Editing a nanobody against ribosomal RNA small subunit methyltransferase E

The target, from Lactobacillaceae: MQRYFLNEPINDTIRLTAKNDIFKHFGKVLRARVGSKAEFVSNNLEICLGEVTLIDSEVINIKVVDRYYSNVELPIDVTLVVSPLKNDRSDWFIQKATELGVKTIVFTSMKRTVADWRKQQEKKIKRFNKIAQAAAEQAHRLVVPEIIFSMWQDTIKMPKNTGLVAWEESARDGESAALIAAVSAVPSGKKLVCVFGPEGGLTENEIEELRLQNFELAGLGPRILRAETAPLYAMSAISVLRELN

The starting nanobody: QVQLVESGGGLVQAGGSLRLSCAASGNTISGFPMGWYRQTPGSQRELVATIVLNYGSNAGNTNYVDSVKGRFTISGDNAKNTVYLQMSSLKPEDTAVYYCNLQKKQRGEPESYHYWGQGTQVTVSS

The two are predicted to dock like this:
């Protein structure tokens, strides 16, 4: 079942015009017709099953035939802090992190970051938001992750209940338990912020800055993970610990 | 099994205040409509206030019946899985048994499931 976000209250009917991207996707790409159904998520987390009653070149009219509630979202608010990556690697990361339930993705340049997005930020944010929205729709989520570019110093000072930083040298004895303990202790509805370095890793000075901001060091197992893989590993572990136990 | 436990009711003088609590178990409160209802003998339960809490915060969409606007505040705490009704400037006509409600509905079900607590008595003396 196709799902769309409307970000507004949904009453008995929905009217889509050419100004709405849903009109193009549902009407032209999916070739909806009278009787076609889709789900629409309101701004108050209500899921509405809609059925097309009229469709022409200018409008799609939809009646709401069912309303229901679901909690498919993680019980904690997870922010992933990552370095910009080259080529399409950030696109893939956003798509998969969205599928795994991330709430916010923060891109921040770090000492060893190679990619430079300074002149492209507005264009990349628009593209990234579209990727996150499509991934959230496909995964049948209730929210679309927020994608942010932020400076390192502002990023490490963001409010949080719990902060973790993945650091390769923390995969030794005792440090792998820090991930489990920290994730398990986050109260429902509270924020967990997880920081991951670029391919070259975080410097010792960056680790110290994070420690001063109450981030705990955590290992992600005995193997070396690529920069786009490590956050997804963490998201999977969070899901197991908070959704499957 | 979803369970709701109300507390905080009692006897209070007109103009006074009470805070009702509704602790939920067996279901998260975020993303589901919750509310407070009240009932006097011989009457049907009447809605007082509703809330749908957002994920990741204790903010939510609230609604109130006109007779309590400006006097009552509904709120929630996701970490405690608890919804509150702060009642101020209480009047004798607020005397009732107050019930907490959680509404669940899955796709294709003909009606919503409503879970109710046992109720807590609020008595406002003149």
């Amino acid at each position: 079942m196709q799902r769309y976000f409307l970000n507004e209250p949904i009453n008995d009917t929905i009217r889509l015009t050419a100004k709405n991207d849903i009109f193009k996707h549902f009407g032209k790409v999916l070739r909806a017709r009278v009787g076609s159904k889709a789900e629409f998520v309101s701004n108050n987390l209500e899921i509405c099953l809609g059925e097309v009653t009229l469709i022409d070149s200018e409008v799609i009219n939809i009646k709401v035939v069912d309303r229901y509630y679901s909690n498919v979202e993680l019980p904690i608010d997870v922010t992933l802090v990552v370095s910009p990556l080259k080529n399409d690697r950030s696109d893939w990361f956003i798509q998969k992190a969205t599928e795994l339930g991330v709430k916010t993705i923060v891109f921040t340049s770090m000492k060893r970051t190679v990619a430079d997005w300074r002149k492209q930020q507005e264009k990349k944010i628009k593209r990234f938001n579209k990727i996150a929205q499509a991934a959230a729709e496909q995964a049948h989520r209730l929210v679309v992750p927020e994608i942010i570019f932020s400076m390192w110093q502002d990023t490490i000072k963001m409010p949080k209940n719990t902060g973790l930083v993945a650091w390769e040298e923390s995969a030794r004895d005792g440090e792998s338990a820090a991930l489990i303990a920290a994730v398990s202790a986050v109260p429902s509805g509270k924020k967990l912020v997880c920081v991951f370095g670029p391919e070259g890793g975080l410097t010792e000075n960056e680790i110290e800055e994070l420690r001063l901001q109450n981030f705990e060091l955590a290992g992600l197992g005995p193997r070396i993970l690529r920069a786009e893989t490590a956050p997804l590993y963490a998201m999977s572990a969070i899901s197991v610990l908070r959704e499957l136990n | 099994q979803v369970q709701l436990v109300e507390s905080g009711g009692g006897l209070v003088q007109a103009g006074g205040s009470l805070r009702l609590s509704c602790a939920a178990s067996g279901n998260t409160i975020s993303g589901f409509p919750m509310g407070w209802y009240r009932q006097t003998p011989g009457s049907q339960r009447e809605l007082v206030a509703t809330i749908v809490l957002n994920y990741g915060s204790n903010a939510g969409n609230t609604n109130y019946v006109d007779s309590v606007k400006g006097r009552f505040t509904i709120s929630g705490d996701n970490a405690k899985n608890t919804v509150y009704l702060q009642m101020s400037s209480l009047k004798p006509e607020d005397t009732a048994v107050y019930y907490c409600n959680l509404q669940k509905k899955q796709r294709g079900e003909p009606e919503s499931y409503h879970y109710w607590g046992q109720g807590t008595q609020v008595t406002v003396s003149s």

Numbering runs sequentially along each chain, with no antibody scheme. All structures and binding outcomes here were computed, not measured.

The site spanned target strands and loops. The binder's CDR1 lay against target Tyr69 and Asn71, CDR2 reached Asn71, Glu73 and Lys103, and CDR3 followed Asp66 to Tyr69, while the framework touched Asn44, Ser188 and Gly189. Each candidate was made from the best design so far, the parent, and edited residues always belong to the binder.

1. Gly56Asp in CDR2 and Gly108Met in CDR3 were predicted to make the binder far less potent than the parent. Gly56 had sat near target Asp77, and the Gly108 backbone had hydrogen-bonded to target Asp66. No reliable pose emerged, so charge repulsion and lost glycine flexibility remained only possible causes.

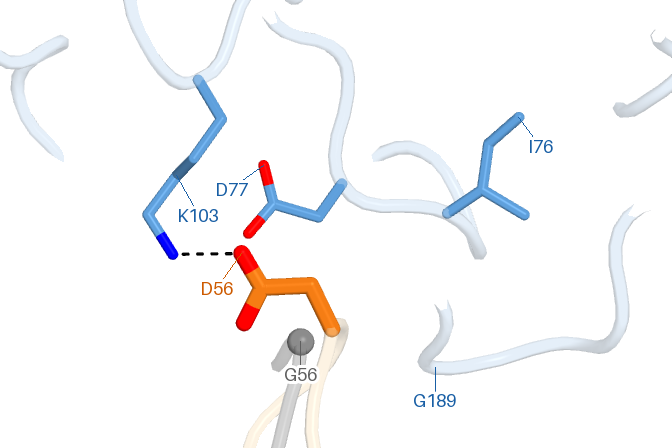
Gly56Asp near target Asp77 and Lys103, with the old side chain gray, the new one orange and target residues blue. In every panel, a dashed line is a polar contact in that particular model; the text follows the consensus of the predictions, so the two can differ.

2. The variant with Phe32Asn in CDR1 and Tyr55Arg in CDR2 seemed, in the model, to bind much less strongly. The two rings had rested against target Tyr69, Asn71 and Glu73. With polar replacements the binder could not be placed confidently, perhaps for want of that packing.

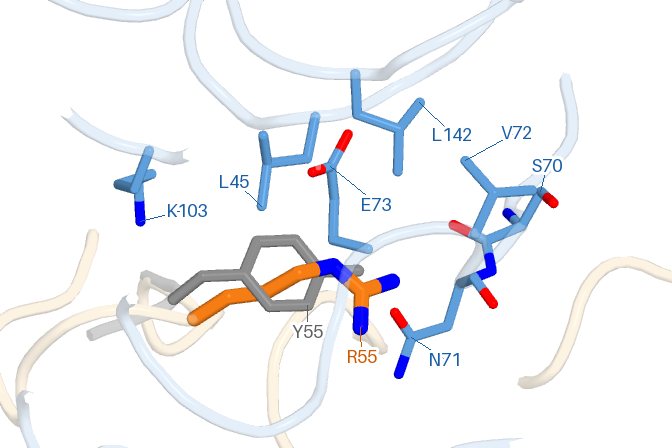
Tyr55Arg, laid onto the parent's pose, near target Asn71, Glu73 and Lys103.

3. The computed effect of Phe32Trp with CDR2's Ser57Arg was a large improvement, and this candidate became the parent. Trp32 kept a ring against target Tyr69. Ser57 had only grazed target Gly189, whereas the long, positive Arg57 formed a salt bridge with target Asp77, whose backbone now paired with binder Gly56. This anchoring plausibly outweighed the loss of a hydrogen bond between binder Tyr55 and target Asn71, though either edit could have driven the gain.

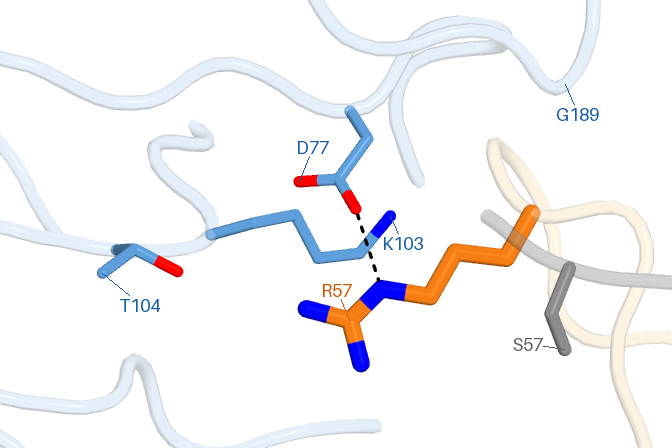
Ser57Arg beside target Asp77, Lys103 and Gly189.

4. The candidate carrying Gly31Asp in CDR1 and Val52Ser in CDR2 showed greatly reduced predicted binding. Val52 had packed against target Asn44 and Leu45, and Gly31 had skimmed target Leu45 and Tyr69. Polar groups may have suited this greasy patch poorly, but there was no dependable pose to check.

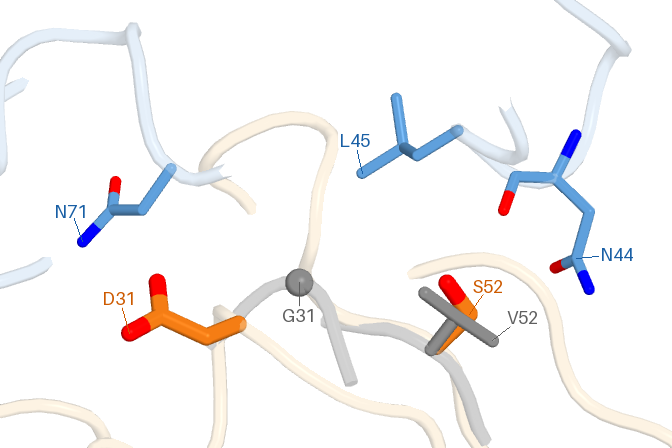
Val52Ser and Gly31Asp, laid onto the parent's pose, near target Asn44, Leu45 and Asn71.

5. Tyr55Ala with CDR3's Gln106Glu rendered the binder more potent in the prediction, and both were carried forward. Alanine gave up the ring's broad contacts, including target Leu45 and Leu142, but still met Glu73 and Lys103. Binder Gly56 gained a backbone hydrogen bond with target Leu74, and binder Thr28 bonded to target Asn71, suggesting that less bulk let the loops settle. Position 106 hardly touched the target before or after.

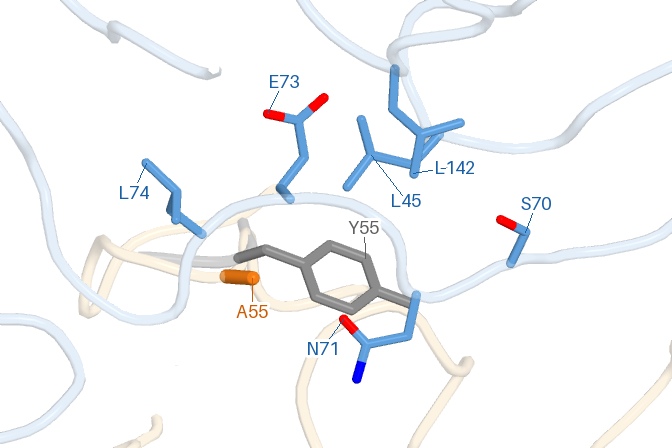
Tyr55Ala among target Leu45, Asn71, Glu73 and Leu74.

6. With Gly31Thr and Pro33Ala in CDR1, plus Gly56Ser, the modelled nanobody appeared to bind far less strongly. Pro33 had leaned on target Tyr69, and Gly56 had paired with the backbone of target Leu74 and Asp77. A side chain at 56 might have disturbed that close fit, but no convincing complex was found.

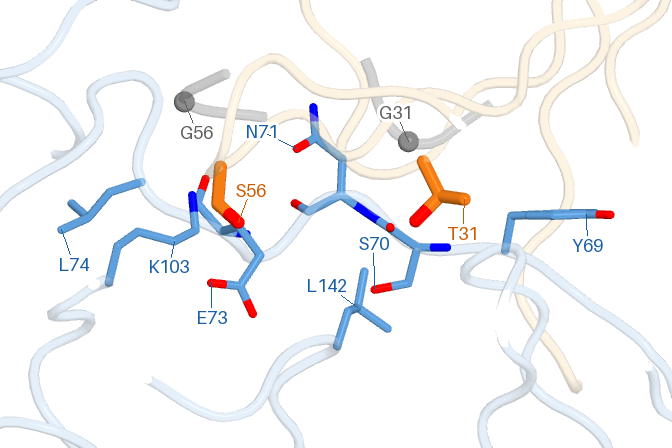
Gly56Ser and Gly31Thr, laid onto the parent's pose, near target Tyr69, Leu74 and Lys103.

7. The predicted effect of the reversions Ala55Tyr and Arg57Ser was a large reduction in binding. Tyrosine recovered its broad packing, but serine could not bridge to target Asp77, and the hydrogen bonds gained in candidate 5 disappeared. Extra side-chain contact apparently did not repay those losses.

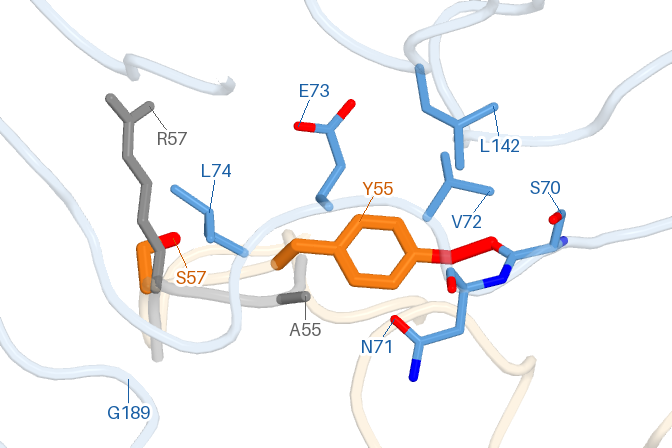
Ala55Tyr and Arg57Ser with target Asn71, Glu73, Leu74 and Gly189.

8. The Ala55Leu and Arg57Tyr variant showed sharply reduced binding in the calculation. Leucine packed against target Glu73 as alanine had, while tyrosine lost the salt bridge and merely brushed the surface. Binder Gly56 lost its backbone bonds to target Leu74 and Asp77, as though bulky neighbours had displaced it.

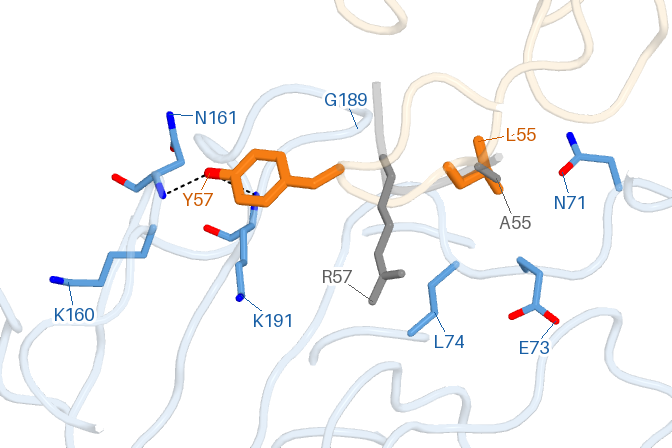
Arg57Tyr and Ala55Leu with target Glu73, Leu74, Gly189 and Lys191.

9. Thr28Ile in CDR1, with Val52Ile and Ala55Asn, was predicted to leave the binder less potent. Ile28 lacked the hydroxyl to bond with target Asn71. Ile52 reached target Tyr69 and Asn55 bonded to the backbone of target Glu73, but CDR3 lost contacts with target Asp66 and Tyr68. The local gains may have cost a better fit elsewhere.

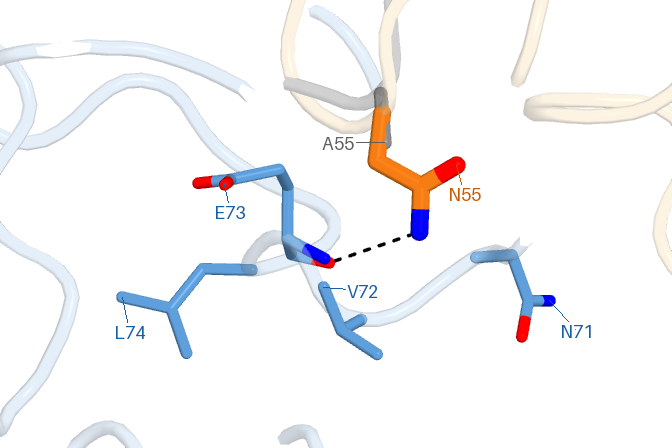
Ala55Asn beside target Asn71, Glu73 and Leu74.

10. The Trp32Tyr and Arg57Ala candidate seemed, as modelled, to bind less strongly than the parent. Tyr32 preserved aromatic packing against target Tyr69, but Ala57 was too short for target Asp77 and carried no charge. Losing that salt bridge without a replacement was a plausible cause.

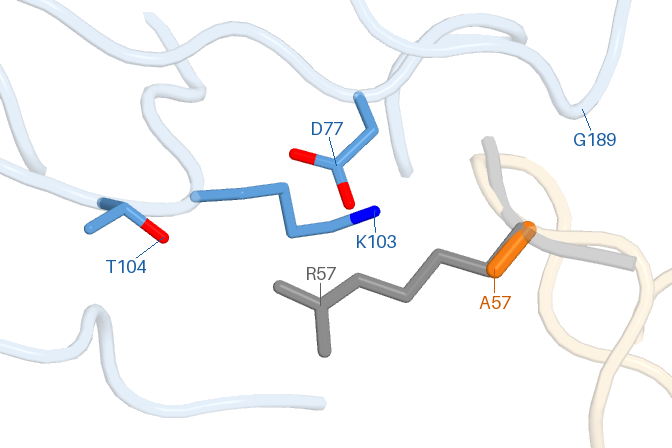
Arg57Ala near target Asp77, Lys103 and Gly189.

11. The computed effect of Ser30Leu and Gly31Asn in CDR1, with Ala55Lys, was a steep reduction in binding. All three enlarged small residues lying along the target loop from Tyr69 to Glu73. Crowding was conceivable, as was repulsion between the new lysine and target Lys103, but the pose was too uncertain to tell.

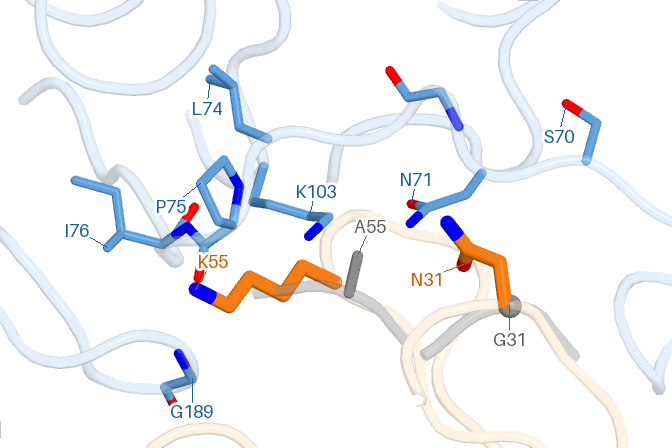
Ala55Lys and Gly31Asn, laid onto the parent's pose, near target Ser70, Asn71 and Lys103.

12. The variant with Arg57Leu and CDR3's Arg107Asn showed much weaker predicted binding. The arginines had held target Asp77 and Tyr68 respectively. Leucine could not form a salt bridge, and asparagine may have fallen short of the ring, although no trustworthy pose was available to confirm this.

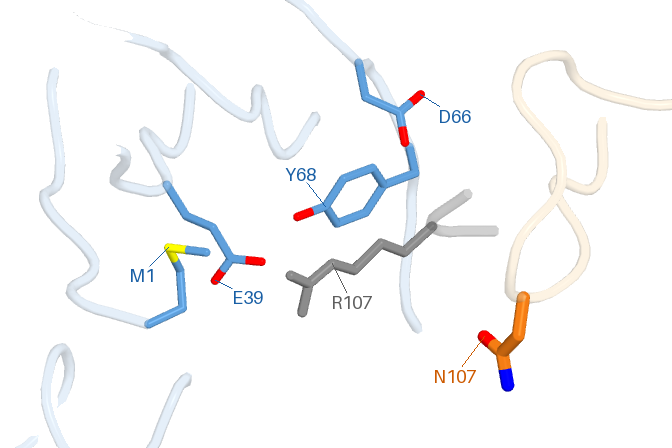
Arg107Asn, laid onto the parent's pose, near target Glu39, Asp66 and Tyr68.

13. Leu53Lys and Arg57Tyr, both in CDR2, made the modelled binder far less potent. Leu53 had grazed target Leu45, and lysine found no stable partner. Tyr57 lay against target Lys103 and Val143 instead of Asp77, and binder Ala55 lost its backbone bond to target Lys103. The new packing seemed a poor substitute for those polar links.

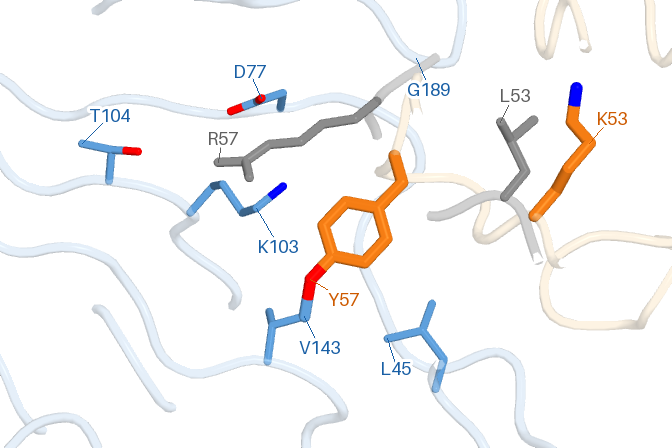
Arg57Tyr and Leu53Lys with target Leu45, Asp77, Lys103 and Val143.

14. The candidate with Leu53Ile, Asn54Asp and Arg57Gly, all in CDR2, appeared in the prediction to bind more strongly, and it replaced the parent. Ile53 made no lasting contact, and Gly57 gave up the bridge to target Asp77. However, where Asn54 had scarcely engaged, Asp54 packed against target Glu73 and formed a salt bridge with target Lys103. Removing Arg57 also took a like charge away from that lysine. One charge pair probably replaced another, though no edit was tested alone.

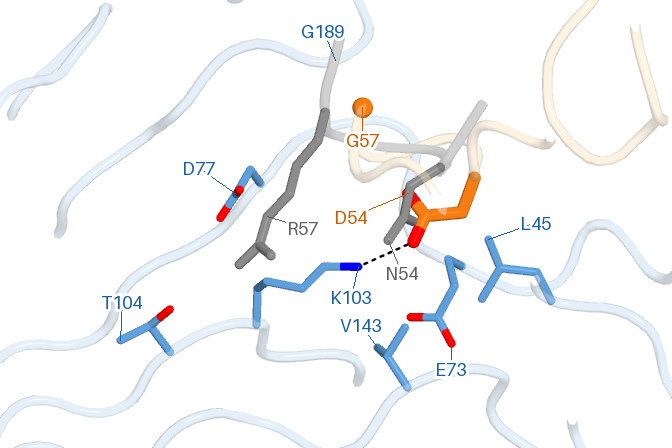
Asn54Asp and Arg57Gly with target Glu73, Asp77 and Lys103.

Candidate 14 was the best overall, with far better predicted binding than the start. It carried Phe32Trp, Leu53Ile, Asn54Asp, Tyr55Ala, Ser57Gly and Gln106Glu.

Its sequence: QVQLVESGGGLVQAGGSLRLSCAASGNTISGWPMGWYRQTPGSQRELVATIVIDAGGNAGNTNYVDSVKGRFTISGDNAKNTVYLQMSSLKPEDTAVYYCNLQKKERGEPESYHYWGQGTQVTVSS

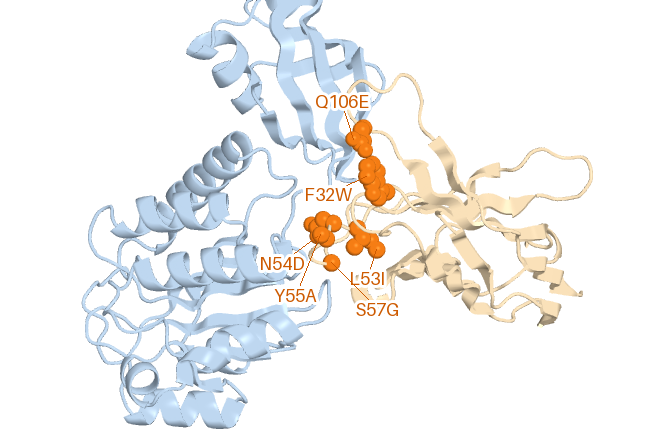
The final complex, with the target pale blue, the binder pale orange and side chains that differ from the start as orange spheres.

For this target, the predictions favored hydrophobic cover over its Tyr69 and Leu45, supplied by an aromatic residue at binder position 32, with Pro33 and Val52. Binder Lys105 paired with target Asp66, binder Arg107 lay against target Tyr68, and a small polar CDR1 residue, finally Ser30, hydrogen-bonded to target Asn71. Framework Asn61 and Ala79 added backbone bonds to target Asn43 and Ser188.

In CDR2 they favored a small residue at 55, glycine at 56 for backbone pairing, and a salt bridge, either from Arg57 to target Asp77 or, in the best design, from Asp54 to target Lys103. They disfavored candidates that dropped the bridge without replacing it, enlarged Gly31, Ala55 or Gly56, or put small polar residues at 32 or 52. Because the edits always came in groups, these preferences for single positions remain inferences.